Shaping a minibinder against protoporphyrinogen IX dehydrogenase

How can one small protein cover a greasy helix, satisfy exposed backbone groups and complement a cluster of positive charges, all at once? That is the problem posed by this site on bacterial protoporphyrinogen IX dehydrogenase [quinone], an enzyme of heme biosynthesis. Every structure and outcome here is a computer's prediction about the interface, and none has been measured.

The target sequence is: MSKTLIIYSTVDGQTKAICQTMADELSQAGEIVSMVSLAEVETDTLPTFDKILVGASIRYGKHRPELYRFVNNHHALLNAKKNAFFTVNVVARKPEKNTPETNPYMQKFLQLSLWQPQLQGVFAGKIAYPNYGLFDRSMIRLIMWITKGPTDTSGTYEFTDWQRVKTFAAEFAEL

The starting design is a helical minibinder of 67 residues: SFDDLSDEEKMKVYKAIAKIAGAILAYFIKHESDESVDIFFFLFDEYDRDKGVGYDFSEHDRLLEER

Co-folded model of the target and the binder:
Amino acid sequence: MSKTLIIYSTVDGQTKAICQTMADELSQAGEIVSMVSLAEVETDTLPTFDKILVGASIRYGKHRPELYRFVNNHHALLNAKKNAFFTVNVVARKPEKNTPETNPYMQKFLQLSLWQPQLQGVFAGKIAYPNYGLFDRSMIRLIMWITKGPTDTSGTYEFTDWQRVKTFAAEFAEL
Amino acid sequence: SFDDLSDEEKMKVYKAIAKIAGAILAYFIKHESDESVDIFFFLFDEYDRDKGVGYDFSEHDRLLEER
Repeated sequence: MSKTLIIYSTVDGQTKAICQTMADELSQAGEIVSMVSLAEVETDTLPTFDKILVGASIRYGKHRPELYRFVNNHHALLNAKKNAFFTVNVVARKPEKNTPETNPYMQKFLQLSLWQPQLQGVFAGKIAYPNYGLFDRSMIRLIMWITKGPTDTSGTYEFTDWQRVKTFAAEFAEL
Repeated sequence: SFDDLSDEEKMKVYKAIAKIAGAILAYFIKHESDESVDIFFFLFDEYDRDKGVGYDFSEHDRLLEER
């Protein structure tokens, strides 16, 4: 029976839903799972977990500085545990950018982090056009058209591949 | 038509579009439309990488830090 900690860097709807799906999969596999935000993690308790999973989304083109401070201050402990990292970013909607080796934000994380995760995941989020005002919607539609993405603004576009999320959780369970 | 343009002429168009996109991004930052900033920033960064424009985001980084 493994004791697993899931740490999430940013509290948003899609990243948290991904974390919750992974927690559910790991619990069904028989693990004791705790979920905590990075801001609330009690670093003295980290040694008590068998496995540590860190998930983060990109905000304003970067992973948050708090994420880098955490992984760099605790890299030796993270490396000694069974461990994984995943990033959530909209660029990952494209197949040519949805792997650790091809996603620019994962690659940047690996360059800046002293922690080198055993298992790495890259997932896309969603775009909900109806949530934007008319001007914002029009401008997002325009640049989406230029980047060959969906432009029907009556819809919400779920880019997250939930099967890949579940597969990643299963791989992490097998560590 | 656009398809008939040389690579050099196409790059001028890409740079002009990037200038407009940069102004739109600055507008979103100044009006604190955080979700719009996030999405537009991702898509603009992707455009810049794909077209090879080499756009300088330092002004936008500074604007975000000032908020």

The binder's second helix supplies most of the contacts. Its hydrophobic side chains meet target residues such as M139 and I143, while its acidic E46 and D50 face target K94 and K97. Helix 1 covers target F135 and M139, and helix 3 reaches target Y60. Each round tests a variant of the current lead, the best design so far.

1. F42Y, in the middle of helix 2, leaves predicted affinity about the same. Either ring rests against target I58, N89, V90 and Y105. The tyrosine adds hydrogen bonds to the backbone of target I58 and V88, and binder I39 gains contact with target Y132. A hydroxyl must shed water to enter an interface, so the new bonds may only repay that cost. The starting design remains the lead.

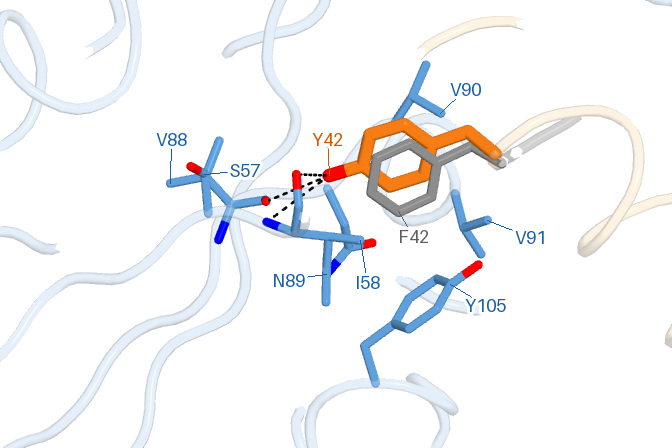
F42Y near target I58, V88, V90 and Y105, with the old side chain gray, the new one orange and target residues blue. Here and below, any dashes link polar atoms that lie close in one sampled model; some don't hold up in repeat predictions, and the text doesn't count them.

2. The combination of Y27A, E35K, D38Q and E46F underperforms in silico. In the lead, binder Y27 touches target F135, binder E35 and D38 hydrogen-bond to target Y132 and the Y60 backbone respectively, and binder E46 forms salt bridges with target R93, K94 and K97. The variant cannot be placed reliably, so its contacts are unknown. Removing acids near basic residues is a plausible cause, but no single mutation can be blamed, and none is kept.

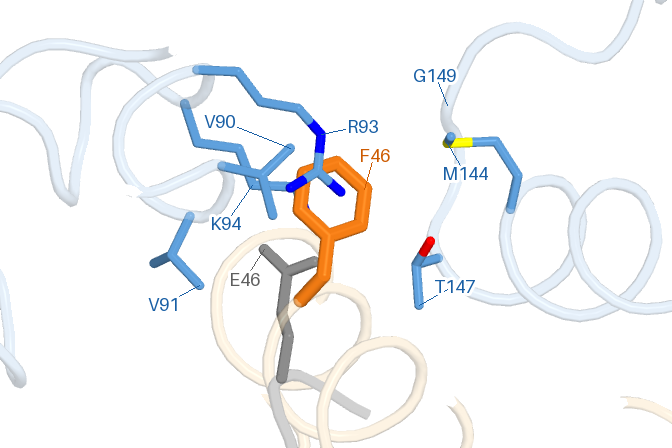
E46F near target R93 and K94, with the variant laid onto the earlier design's pose.

3. With F28K, D45G, E46W and Y47T, predicted affinity falls. The original binder F28 and Y47 lie against target M139 and I146 respectively, binder D45 hydrogen-bonds to target Y105, and binder E46 serves the basic cluster. No dependable binding arrangement emerges for the variant. Lost contacts may contribute, as may glycine's tendency to loosen a helix. The lead is unchanged.

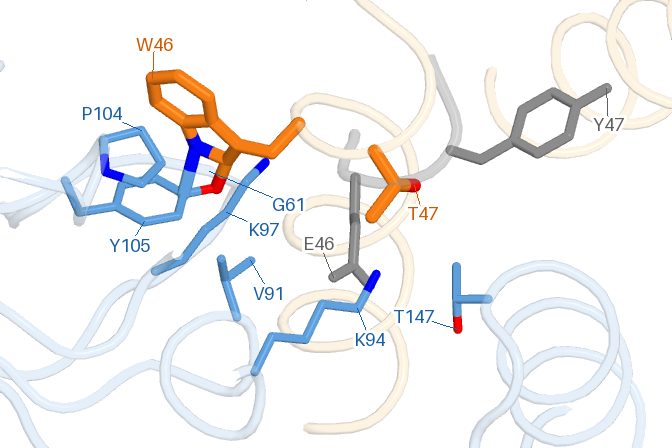
E46W and Y47T with target V91, K94, K97 and T147.

4. E46D is computed to be favorable. The shorter acid on helix 2 still touches target V91 and pairs with target K94 and K97, but it gives up target R93, and binder D50 loses its bridge to target K97. These contacts do not explain the gain. The variant becomes the current lead.

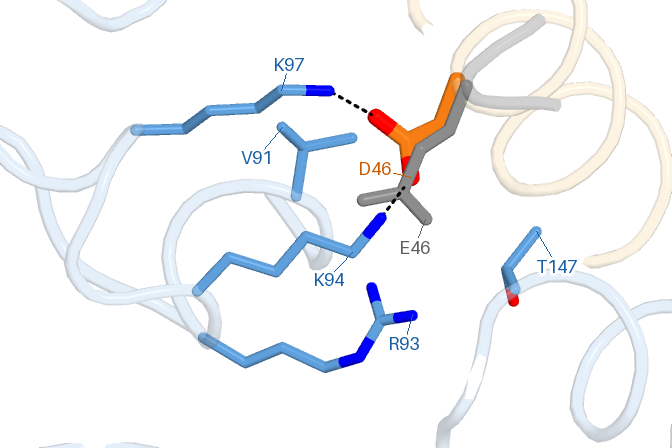
E46D beside target V91, R93, K94 and K97.

5. F42E raises predicted affinity. Glutamate keeps the ring's contacts with target I58, N89, V90 and Y105, though not V91, and adds a hydrogen bond to the target's V90 backbone. Binder L43 now touches that valine too, and binder D50 regains target K97. Carboxylates are good acceptors for backbone NH groups, which suggests that this partly nonpolar spot rewards a well-placed polar tip. E42 is carried forward.

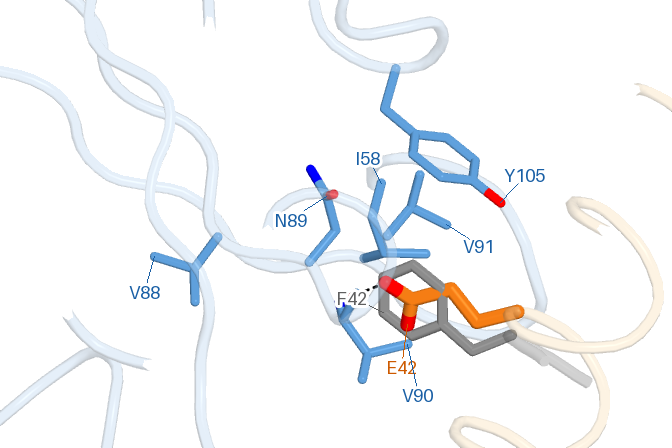
F42E among target I58, N89, V90 and Y105.

6. For Y47A, predicted affinity is lower. The tyrosine, late in helix 2, leans on target I146, whereas alanine only grazes target T147. Binder L43 also loses target V90, although binder E42 gains a hydrogen bond to the backbone of target V91. The lost nonpolar coverage probably outweighs that bond, and Y47 stays.

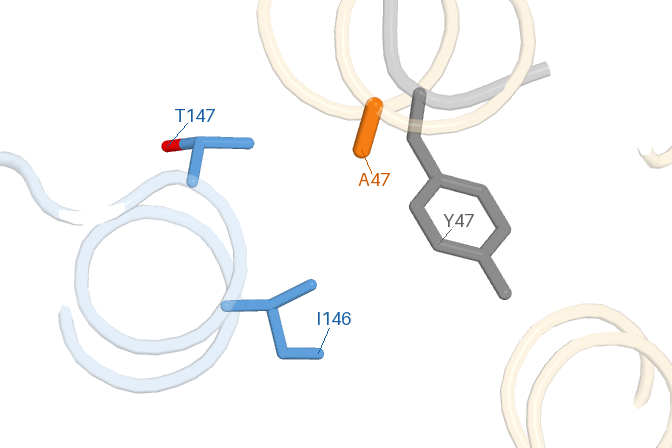
Y47A next to target I146 and T147.

7. Together, F28V, E35D, E42R and L43V underperform badly in silico. The set shortens binder side chains that touch target F135, Y132 and M144, among others, and puts a bulky cation where binder E42 bonds to the target's V90 backbone. Arginine cannot accept that hydrogen bond as a carboxylate does. However, the variant's placement is uncertain and the effects cannot be separated. All are dropped.

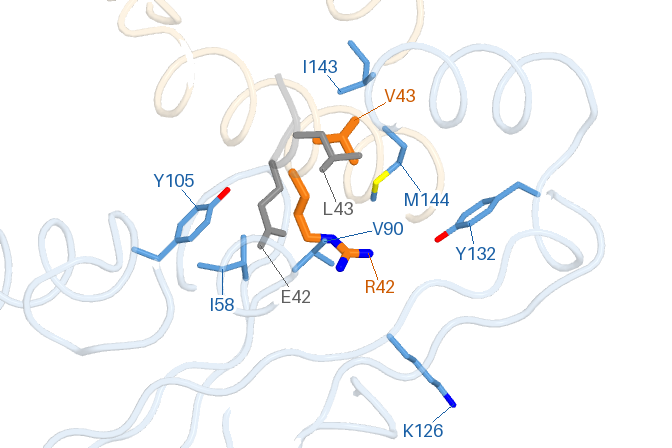
E42R and L43V with target I58, V90, Y105, I143 and M144.

8. D50L makes predicted affinity fall sharply. In the current lead, this helix 2 aspartate forms salt bridges with target K94 and K97. With leucine there, the binder has no trustworthy position on the target. A hydrocarbon cannot pair with the lysines' charged tips, so lost charge complementarity is the likely cause. D50 is retained.

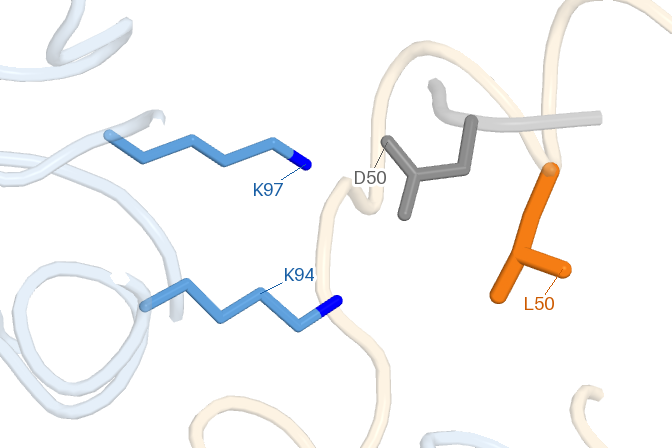
D50L near target K94 and K97, with the variant superimposed on the earlier design's pose.

9. D45Q outperforms the current lead in silico by a wide margin. Glutamine preserves the hydrogen bond to target Y105, nestles against target Y105 and G61, and bonds to the G61 backbone. Binder D38 loses some contact with target Y60. The extra methylene, along with an amide that can both donate and accept hydrogen bonds, seems to let this helix 2 residue span a target loop and helix. Q45 joins the lead.

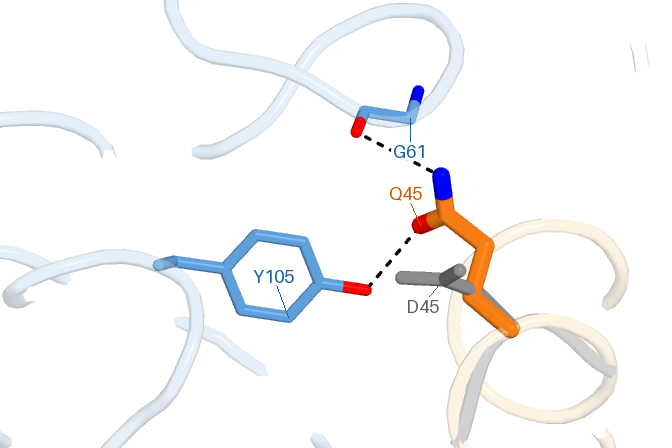
D45Q with target G61 and Y105.

10. D46E, restoring the original glutamate, is computed to be neutral. The longer side chain recovers target R93 while keeping target V91, K94 and K97, but binder D50 loses its bridge to target K94. The neighboring acids may simply be redistributing their partners. The lead keeps D46, although its advantage in round 4 apparently depends on the surrounding sequence.

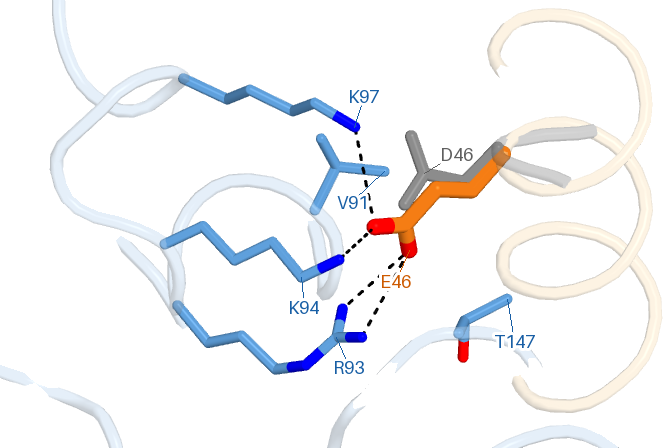
D46E beside target R93, K94 and K97.

11. After F40E, predicted affinity is far lower. The phenylalanine on helix 2 sits against target M139 and I143, and the glutamate variant yields no reliable complex. Compare round 5, where the same substitution finds a backbone partner. Here the neighbors are nonpolar side chains, which presumably offer a charge nothing in return for the water it loses. F40 stays.

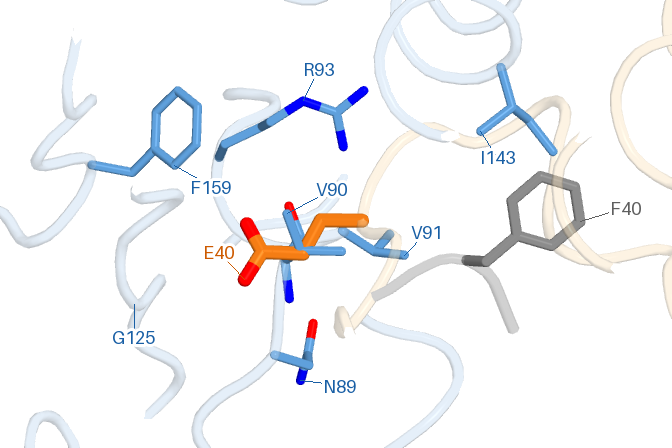
F40E with target V90, R93 and I143, the variant overlaid on the earlier design's pose.

12. With A21L, F28M, D46E and L64V, predicted affinity rises. On helix 1, L21 reaches target I143 where alanine has no steady contact, while M28 only brushes target F135, D136 and M139, which phenylalanine covers more closely. Binder E46 adds a bridge to target R93 and lies along target K94, which binder D50 releases. Binder V64 touches target Y60 as leucine does, binder R67 gains contact with that tyrosine, and binder Q45 sits less snugly against target Y105. The added hydrophobic contact of L21 could explain the gain, but no variant isolates it. The whole set is carried forward.

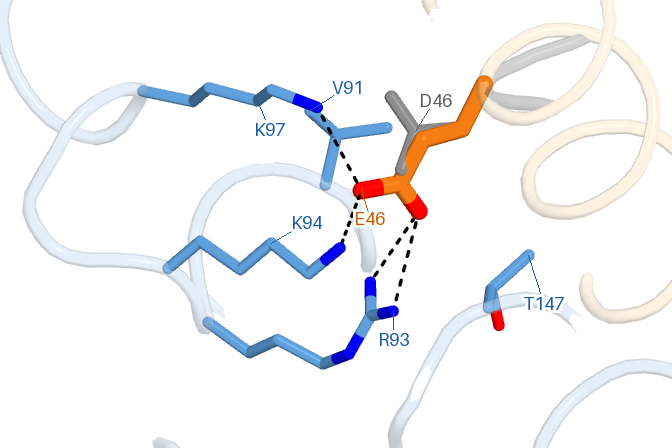
D46E among target V91, R93, K94 and K97.

13. I17L, on helix 1, performs on a par with the current lead in silico. Leucine settles against target I146, which isoleucine only skims. Binder Y47 already contacts that residue, so further coverage may add little. I17 is kept.

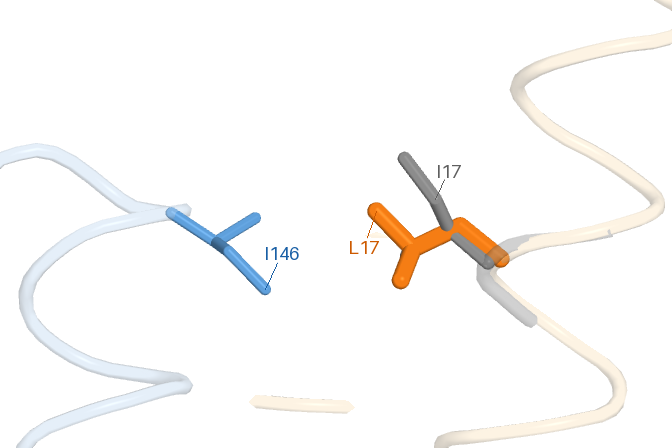
I17L beside target I146.

14. E42Y is computed to be strongly unfavorable. As in round 1, tyrosine bonds to the backbone of target I58 and V88 and touches target Y105. Binder R49 also gains a hydrogen bond to target Y105, and binder D61 a salt bridge to target K62. However, target V90 loses both its backbone bond to the glutamate and its contact with binder L43. Together with rounds 1 and 5, this suggests that glutamate suits the V90 region better than either ring, whatever other contacts appear. E42 remains.

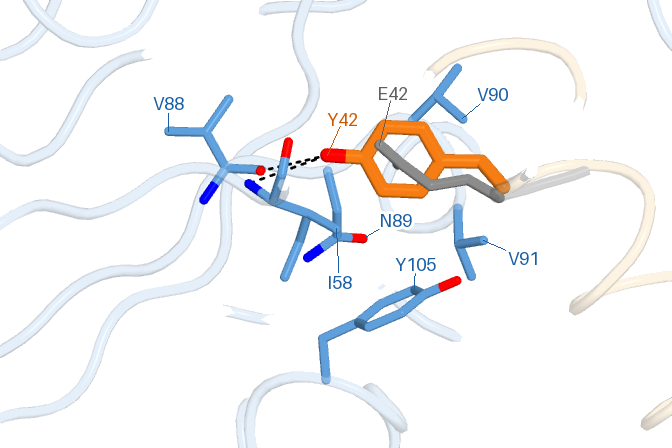
E42Y among target I58, V88, V90 and Y105.

15. Combining Y27L, D34Q, I39W and D50Q sends predicted affinity steeply down. Binder L27 loses the tyrosine's contact with target F135, and binder Q34 keeps a hydrogen bond to target Y60 but forfeits the salt bridge to target R59. Binder Q50 merely grazes target K94, and neither it nor binder E46 still pairs with target K97. The bulky W39 reaches further than isoleucine, adding target V90, K126, M144 and F159. Lost charge pairs may outweigh that coverage, though the tryptophan itself could be a poor fit. The set is discarded.

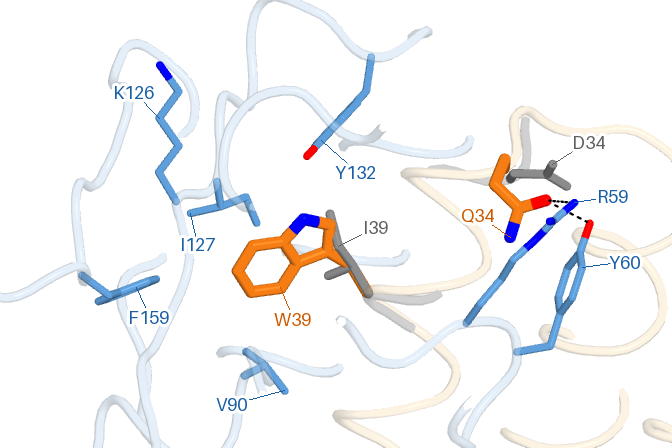
I39W and D34Q with target R59, Y60, I127, Y132 and F159.

The best design overall is the lead from round 12, with a confidently modelled interface and far higher predicted affinity than the start. It carries A21L, F28M, F42E, D45Q and L64V, with position 46 back at glutamate.

Its sequence is: SFDDLSDEEKMKVYKAIAKILGAILAYMIKHESDESVDIFFELFQEYDRDKGVGYDFSEHDRLVEER

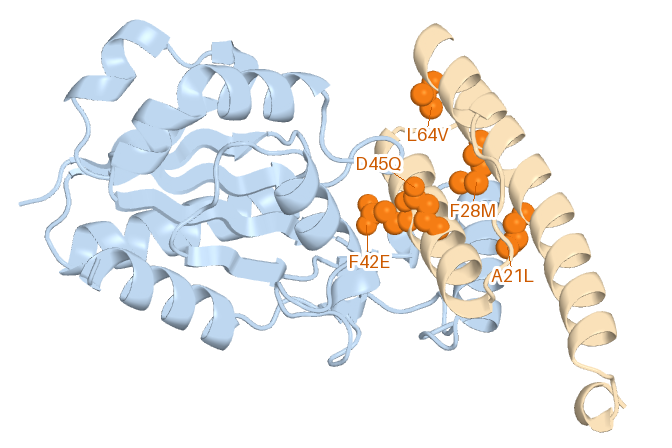
The whole final complex, with the target pale blue, the binder pale orange and side chains that differ from the start as orange spheres.

The predictions favor a binder whose second helix matches each part of the site in kind. Where the target offers backbone groups, they favor polar side chains with enough reach: glutamate at binder position 42 for target V90, and glutamine at 45 for target G61 and the nearby Y105. Against the target's nonpolar stretch from M139 to I146, they favor large hydrophobic groups. Single mutations support binder F40 and Y47 in that role, while the case for binder L21 and L43 rests on contacts and grouped mutations.

Facing target R93, K94 and K97, the predictions favor acids, with aspartate at binder position 50 and either aspartate or glutamate at 46. Binder D34 and D38 similarly pair with target R59, though neither is tested alone. The changes to avoid, on this computed evidence, are an acid at 40, an aromatic ring in place of glutamate at 42, a very small side chain at 47 and a hydrophobic residue at 50.